# Mutating a nanobody against a Microbacterium dehydrogenase

The starting design was a nanobody (VHH) of 121 residues, modelled against a dehydrogenase from Microbacterium. All structures and changes in binding described here were predicted by computation, not measured.

Target sequence: MPGKKRGRKASDLEFRNTALTDALQTQDMAAVAFALRHGPTVAPLIRVGALDDPLDAGDVWTYRDPNTGDVALLLFSDAAHKPETLPPDVALQSPAWLRAFLTAHENEITTVFLDIAGPHPLQSSPTDLLAALEA

Starting nanobody sequence: QVQLVESGGGLVQAGGSLRLSCAASGFTLSNAYMHWYRQAPGKEREWVAAILTKLGISHYADSVKGRFTISRDNAKNTVYLQMNSLKPEDTAVYYCNVKIFPSSFRLKEYWGQGTQVTVSA

Computed backbone of the complex, before any changes:
Amino acid sequence: MPGKKRGRKASDLEFRNTALTDALQTQDMAAVAFALRHGPTVAPLIRVGALDDPLDAGDVWTYRDPNTGDVALLLFSDAAHKPETLPPDVALQSPAWLRAFLTAHENEITTVFLDIAGPHPLQSSPTDLLAALEA
Amino acid sequence: QVQLVESGGGLVQAGGSLRLSCAASGFTLSNAYMHWYRQAPGKEREWVAAILTKLGISHYADSVKGRFTISRDNAKNTVYLQMNSLKPEDTAVYYCNVKIFPSSFRLKEYWGQGTQVTVSA
């Protein structure tokens, strides 16, 4: 399974979605939604999956705000946009993965950030992002 | 309404340091994406650094990594850019910028007036 190996085969793939990067730069929100539905996102990992266990896909990192307890999912259009202070390992996550993850964690995650702490950030609730993904 | 006022610019010799400040009013830092940009004469404005003030997560352009540090002081509603090991290539007008999301996917953006930084050889 591609998602099990810290994302897809790294040697044949780039950890980026150029259509998403371009859409964010132009602030074209319809294009952002389209790119999210049809291409991957880069997710930092707290635990890389075991290479010798095809059932262990690893764990996506989430951030808990120490002041409010709110939990955030931080995603990136390009691994190069990920701040160095965040976990170094990443996975390239499909739109299907993103829909499933948000659905499973909708009562836990309060905010999804895309390209946080860069020139072209995006913020959404899980509910609004799911709606955009299902369109 | 939203105002951003930069200060701390000036003339400094290469290798020196400056600390820029961006005082914000009309919003609290708690839900803001604060940025520094710069524009040298005859060049396009370039992104320098950003901080998501809620989480304290920061990111830097490659040209300034290791030399510049962005930080915040929520009590003063102020963001800082500590600039060390300055080079003549850092000479520019430095702009503070804020990006705010009043709701999902809806961006509002505001700019300060800029502060001049000049680095002499």
């Amino acid at each position: 399974m591609p998602g099990k190996k810290r994302g897809r085969k790294a040697s044949d793939l780039e950890f980026r979605n150029t259509a998403l990067t371009d859409a964010l730069q132009t602030q074209d929100m319809a294009a952002v939604a389209f790119a999210l539905r049809h291409g991957p996102t880069v997710a930092p990992l707290i635990r890389v999956g075991a290479l010798d266990d095809p059932l262990d896909a690893g764990d996506v990192w989430t951030y808990r705000d120490p002041n409010t307890g709110d939990v955030a999912l931080l995603l990136f259009s390009d691994a190069a946009h990920k701040p160095e202070t965040l976990p170094p390992d990443v996975a390239l996550q499909s739109p299907a993965w993103l829909r499933a993850f948000l659905t499973a964690h909708e009562n836990e995650i309060t905010t999804v950030f895309l390209d946080i702490a860069g020139p072209h950030p995006l913020q959404s609730s899980p509910t609004d992002l799911l709606a955009a993904l299902e369109a | 309404q939203v105002q951003l006022v930069e200060s701390g610019g000036g003339l400094v010799q290469a290798g020196g340091s400056l600390r820029l400040s961006c005082a914000a009013s009309g919003f609290t830092l708690s839900n803001a994406y604060m940025h520094w940009y710069r524009q040298a004469p005859g060049k396009e404005r370039e992104w320098v650094a950003a901080i998501l003030t809620k989480l304290g997560i920061s990111h830097y352009a490659d040209s300034v990594k290791g030399r510049f540090t962005i930080s915040r002081d929520n009590a003063k509603n102020t963001v800082y850019l500590q600039m060390n090991s300055l080079k003549p290539e850092d000479t520019a007008v430095y702009y503070c910028n804020v990006k705010i999301f009043p709701s999902s996917f809806r961006l509002k953006e505001y700019w300060g007036q800029g502060t001049q930084v000049t680095v002499s050889a």

Residues are numbered sequentially along each chain, not by an antibody scheme. The nanobody sat across the target stretch from Phe113 to Leu129. In CDR1, Tyr33 lay against target Phe113 and Pro121 and hydrogen-bonded to Gln123. In CDR2, Leu52 and Leu55 covered a hydrophobic patch formed by target Tyr63, Phe113 and Ile116. CDR3 followed the target strand from Leu122 to Ser124 and reached the helix beyond it. Binder Lys54 and Lys65 formed salt bridges with target Asp70 and Glu84, respectively.

Each candidate was compared with the baseline, meaning the best design up to that point.

## Leu29Ile

Leu29 in CDR1, which had no consistent contact with the target, was changed to its isomer isoleucine. The calculation strongly disfavored the candidate, and it could not be placed reliably on the target. Interface contacts did not explain this, though branching closer to the backbone may have disturbed the shape of CDR1.

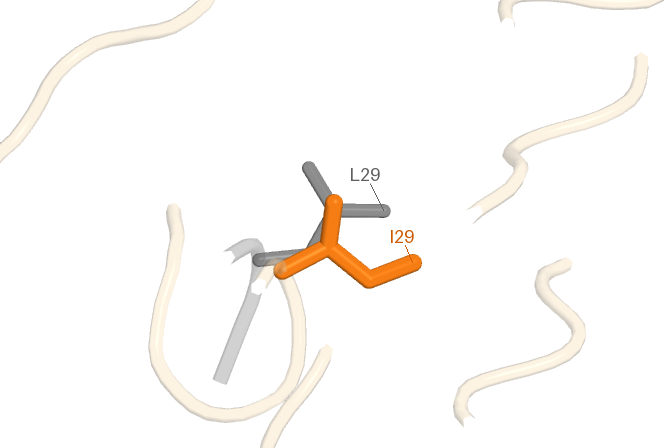
Leu29Ile is shown with the old side chain in gray and the new one in orange; target residues, blue in these close-ups, are too distant to appear here. The close-ups each come from a single predicted structure, whose polar contacts are dashed; the text follows the consensus of the predictions, so the two can differ.

## Ser104Trp

Tryptophan replaced Ser104 in CDR3, which had hydrogen-bonded to target Ser124, Asp128 and the backbone of Ser125. This candidate was predicted to bind far worse. The indole touched target Ser124, Asp128 and Ala132 but made none of those bonds. Neighboring binder Phe105 also lost its backbone hydrogen bond to target Gln123 and its contacts with Ser124 and Asp128. The bulky ring probably pushed the loop away from a site suited to a small hydroxyl group.

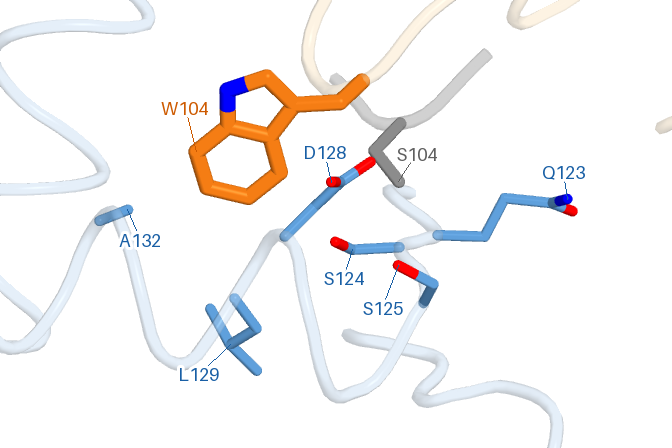
Ser104Trp is shown with target residues including Ser124, Ser125, Asp128 and Ala132.

## Leu55Ala

Leu55 in CDR2, resting against target Tyr63 and Phe113, was shortened to alanine. The candidate ranked far lower than the starting design and gave no dependable binding arrangement. A methyl group was probably too small to cover these aromatic rings.

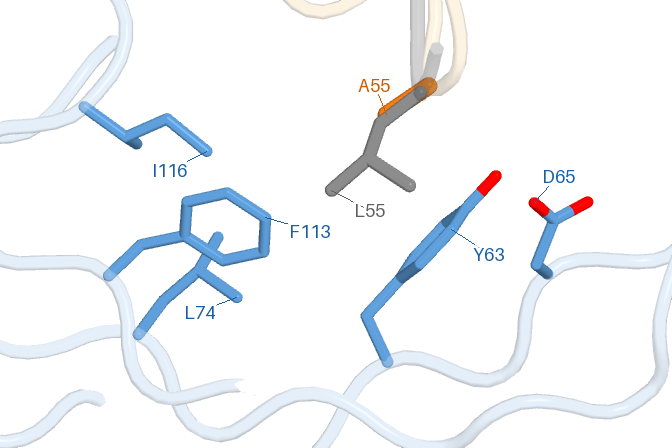
Leu55Ala is overlaid on the baseline's pose, near target Tyr63, Phe113 and Ile116.

## Leu55Tyr

The same leucine, beside target Tyr63 and Phe113, was next changed to tyrosine. The calculation favored this mutation, and the candidate became the baseline. Tyr55 kept both aromatic partners and also reached target Asp65 and Ala72. Its ring likely covered more of the strand surface, with a hydroxyl compatible with the polar edge.

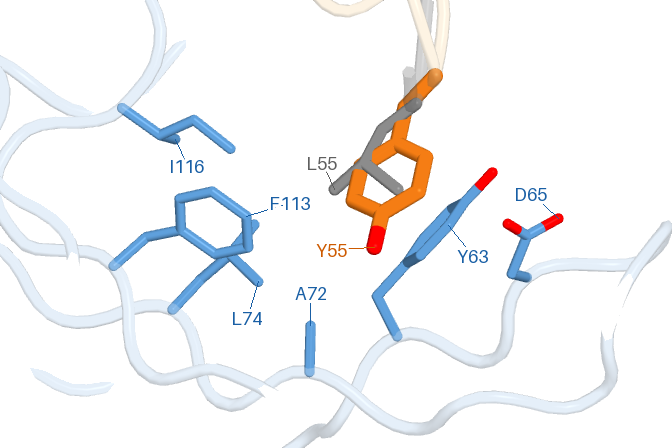
Leu55Tyr is shown among target Tyr63, Asp65, Ala72 and Phe113.

## Tyr55Arg

Arginine replaced the new Tyr55, which contacted target Tyr63, Asp65, Ala72 and Phe113. The mutation was predicted to be highly damaging, so tyrosine stayed. No well-defined complex emerged. Although arginine could in principle pair with target Asp65, a flexible, charged chain was apparently a poor cover for this largely hydrophobic patch.

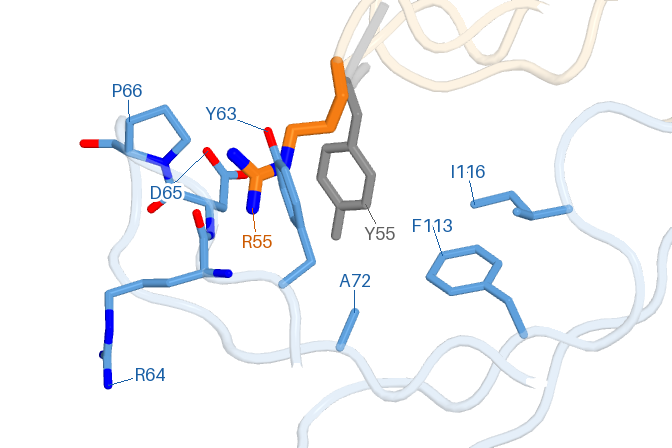
Tyr55Arg is overlaid on the baseline's pose, near target Tyr63, Asp65, Ala72 and Phe113.

## Ile57Thr

Ile57 in CDR2 lay against target Pro83 and Ile116 in the baseline and was mutated to threonine. The candidate ranked much lower, and its position on the target was uncertain. Threonine is also branched but is shorter and more polar, which probably weakened the packing against these nonpolar loop residues.

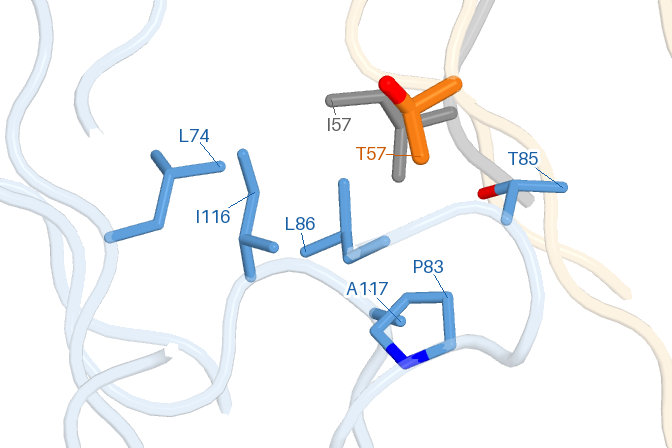
Ile57Thr is shown with target Pro83, Leu86, Ile116 and Ala117.

## Phe101His

Histidine took the place of Phe101 in CDR3, whose ring lay along target Pro121, Leu122 and Gln123. Predicted binding was far worse, and the calculation did not settle on a trustworthy complex. The site seemed to need more than a flat ring, with the size and hydrophobicity of phenylalanine likely contributing.

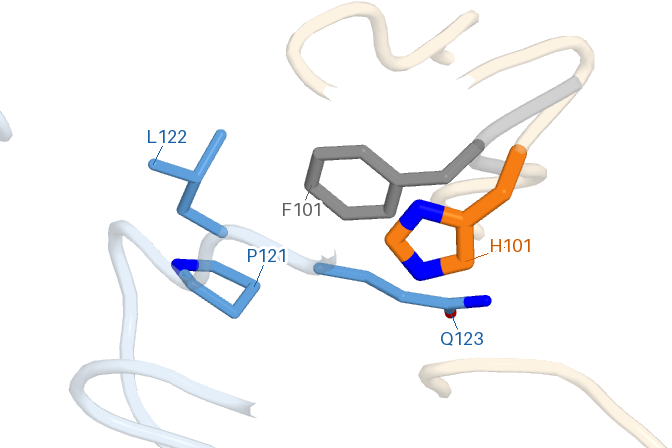
Phe101His is shown beside target Pro121, Leu122 and Gln123.

## Ala50Val

Ala50 in CDR2, which touched target Ala117, was enlarged to valine. The candidate ranked lower, and alanine was retained. Val50 still met target Ala117, while binder Lys99 gained a hydrogen bond to the backbone of target Pro119. Binder His59 lost both its packing with target His81 and its hydrogen bond to that residue's backbone. The added bulk may have shifted how the nanobody sat on the target loop.

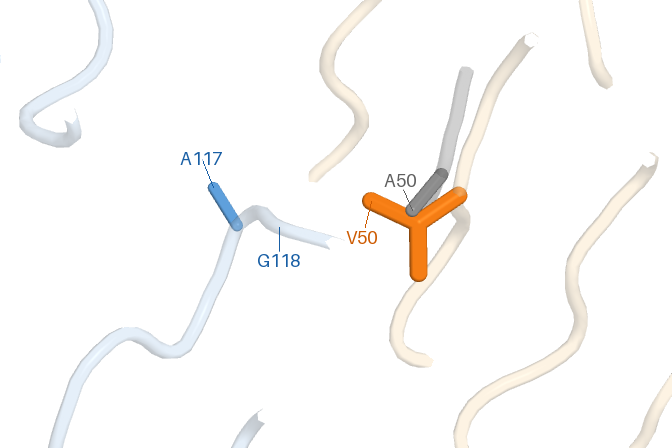
Ala50Val is shown next to target Ala117 and Gly118.

## Phe105Tyr

This mutation added a hydroxyl to Phe105 in CDR3. In the baseline, that residue nestled among target Met29, Leu122, Ser124, Asp128, Leu129 and Ala132 and shared a backbone hydrogen bond with Gln123. The calculation heavily disfavored the change and yielded no reliable placement. The mostly nonpolar pocket probably lacked the room or a suitable partner for a buried hydroxyl.

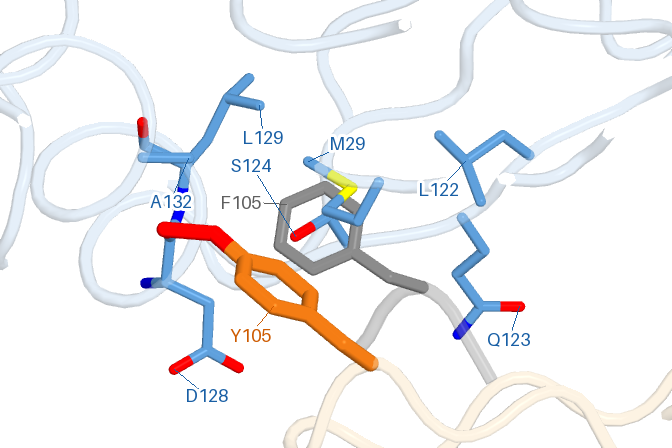
Phe105Tyr is shown with target residues including Met29, Leu122, Leu129 and Ala132.

## Ser58Gly

Ser58 in CDR2, which only grazed target Pro83 and Ala117, became glycine. The candidate was predicted to bind worse and was dropped. Gly58 made the same marginal contacts, so they offered no explanation. Greater backbone flexibility was one possible cause.

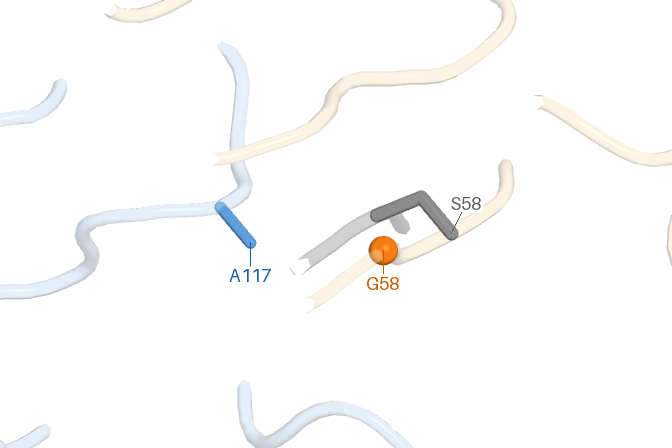
Ser58Gly is shown near target Ala117.

## Lys99Gly

Lys99 in CDR3 leaned on target Pro121 and was replaced with glycine. This was predicted to be very damaging, leaving the binding mode unresolved. Removing the long side chain may have both uncovered the proline and loosened the base of CDR3.

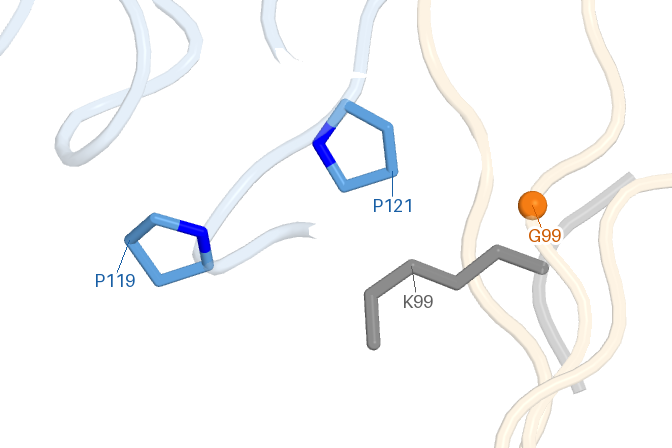
Lys99Gly is shown with target Pro119 and Pro121.

## Tyr33His

Histidine replaced Tyr33 in CDR1, which in the baseline touched target Phe113, Ile116 and Pro121 and hydrogen-bonded to Gln123. The candidate ranked higher, and His33 joined Tyr55 in the baseline. Histidine preserved these interactions except the one with target Ile116, while binder His59 lost its packing and hydrogen bond with target His81. The contacts therefore did not account for the gain, although a smaller ring may have made the Gln123 bond with less crowding.

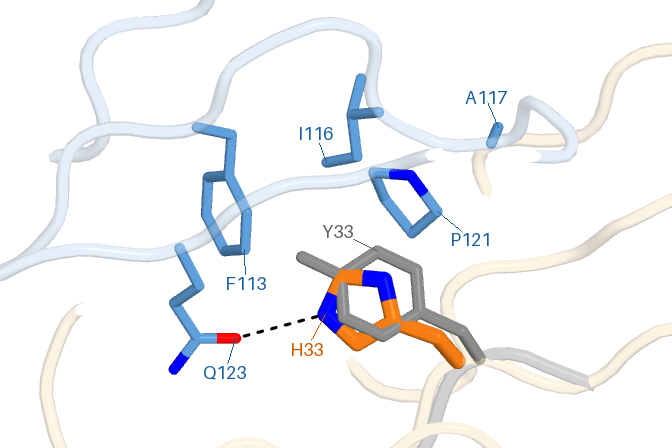
Tyr33His is shown among target Phe113, Ile116, Pro121 and Gln123.

## Tyr55Ala

With His33 in place, alanine was substituted for Tyr55, which still lay against target Tyr63, Asp65, Ala72 and Phe113. The calculation strongly disfavored the candidate and could not position it with confidence. As with Leu55Ala, the likely cause was lost coverage of the aromatic patch.

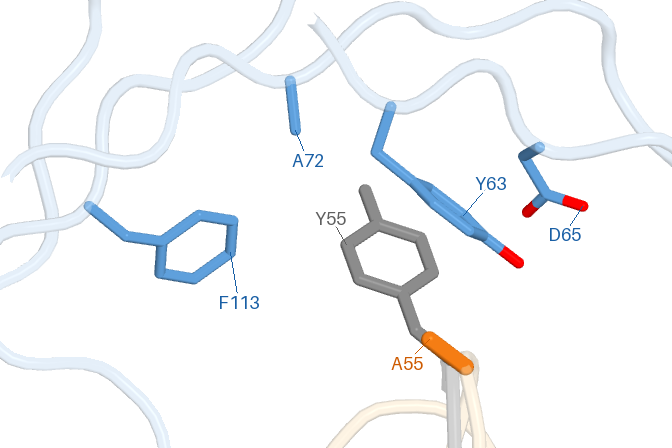
Tyr55Ala is overlaid on the baseline's pose, with target Tyr63, Asp65, Ala72 and Phe113.

## Leu52Tyr

Leu52 in CDR2, in contact with target Phe113 and Ile116, was mutated to tyrosine. The change was predicted to be advantageous and was carried forward. Tyr52 kept the same partners, while binder Tyr55 gained contact with target Ile116, and binder Ile57 with target Tyr63 and Ile116. The ring may have helped CDR2 as a whole settle more closely onto the patch.

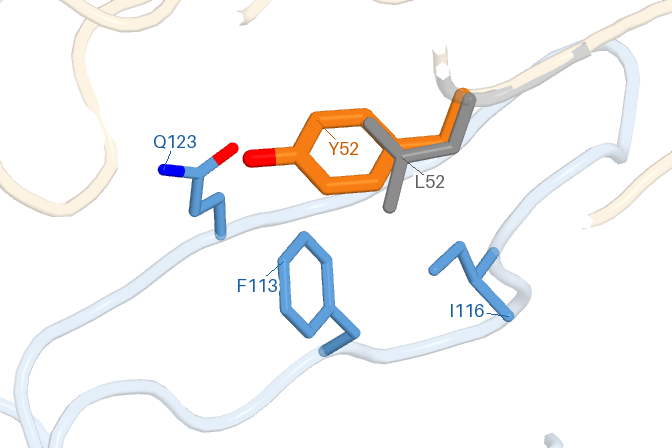
Leu52Tyr is shown with target Phe113, Ile116 and Gln123.

## Tyr52Trp

Tyr52, lying against target Phe113 and Ile116, was enlarged to tryptophan. The candidate ranked far lower, so tyrosine remained. Trp52 kept those partners and reached target Leu74. However, binder His33 lost its contact with target Pro121 and its hydrogen bond to Gln123, touching Ile116 instead, and binder Tyr55 lost contact with target Ala72. The indole appeared to make room for itself by displacing its neighbors.

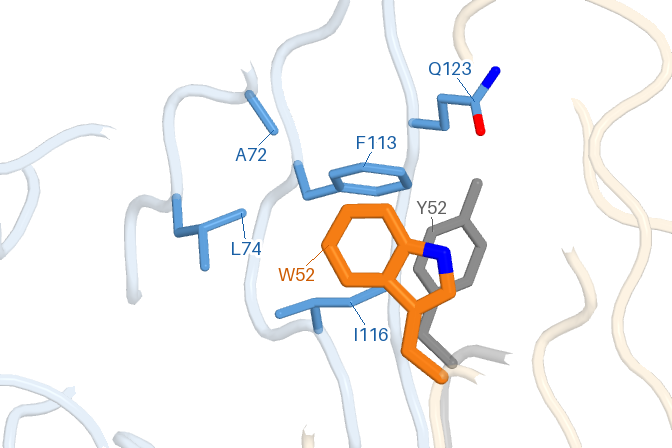
Tyr52Trp is shown with target Leu74, Phe113, Ile116 and Gln123.

## Tyr33His/Leu52Tyr/Leu55Tyr

The best design overall carried Tyr33His/Leu52Tyr/Leu55Tyr. It was predicted to bind far better than the starting nanobody, and its interface was modelled with confidence.

Final nanobody sequence: QVQLVESGGGLVQAGGSLRLSCAASGFTLSNAHMHWYRQAPGKEREWVAAIYTKYGISHYADSVKGRFTISRDNAKNTVYLQMNSLKPEDTAVYYCNVKIFPSSFRLKEYWGQGTQVTVSA

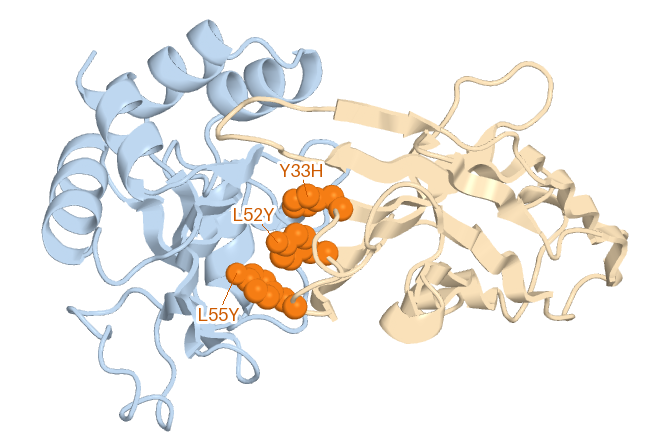
The final complex is shown with the target in pale blue, the binder in pale orange and the side chains of Tyr33His/Leu52Tyr/Leu55Tyr as orange spheres.

## What this target wants from a binder

The predictions favored broad, uncharged coverage of target Tyr63, Phe113 and Ile116, supplied by tyrosines at binder positions 52 and 55 and isoleucine at 57. At binder position 33, they preferred a compact histidine that still hydrogen-bonded to target Gln123. In CDR3, they favored keeping the long side chain of Lys99, the nonpolar rings of Phe101 and Phe105, and a small hydrogen-bonding serine at 104. The salt bridges from binder Lys54 and Lys65 persisted, but their contribution was not tested.

The predictions argued against alanine or arginine at binder position 55, more polar replacements at 57, 101 and 105, glycine at 58 or 99, and isoleucine at 29, even though that position lay outside the interface. They also disfavored valine at 50 and tryptophan at 52 or 104. Added bulk was favored only where it left the neighboring contacts and hydrogen bonds intact.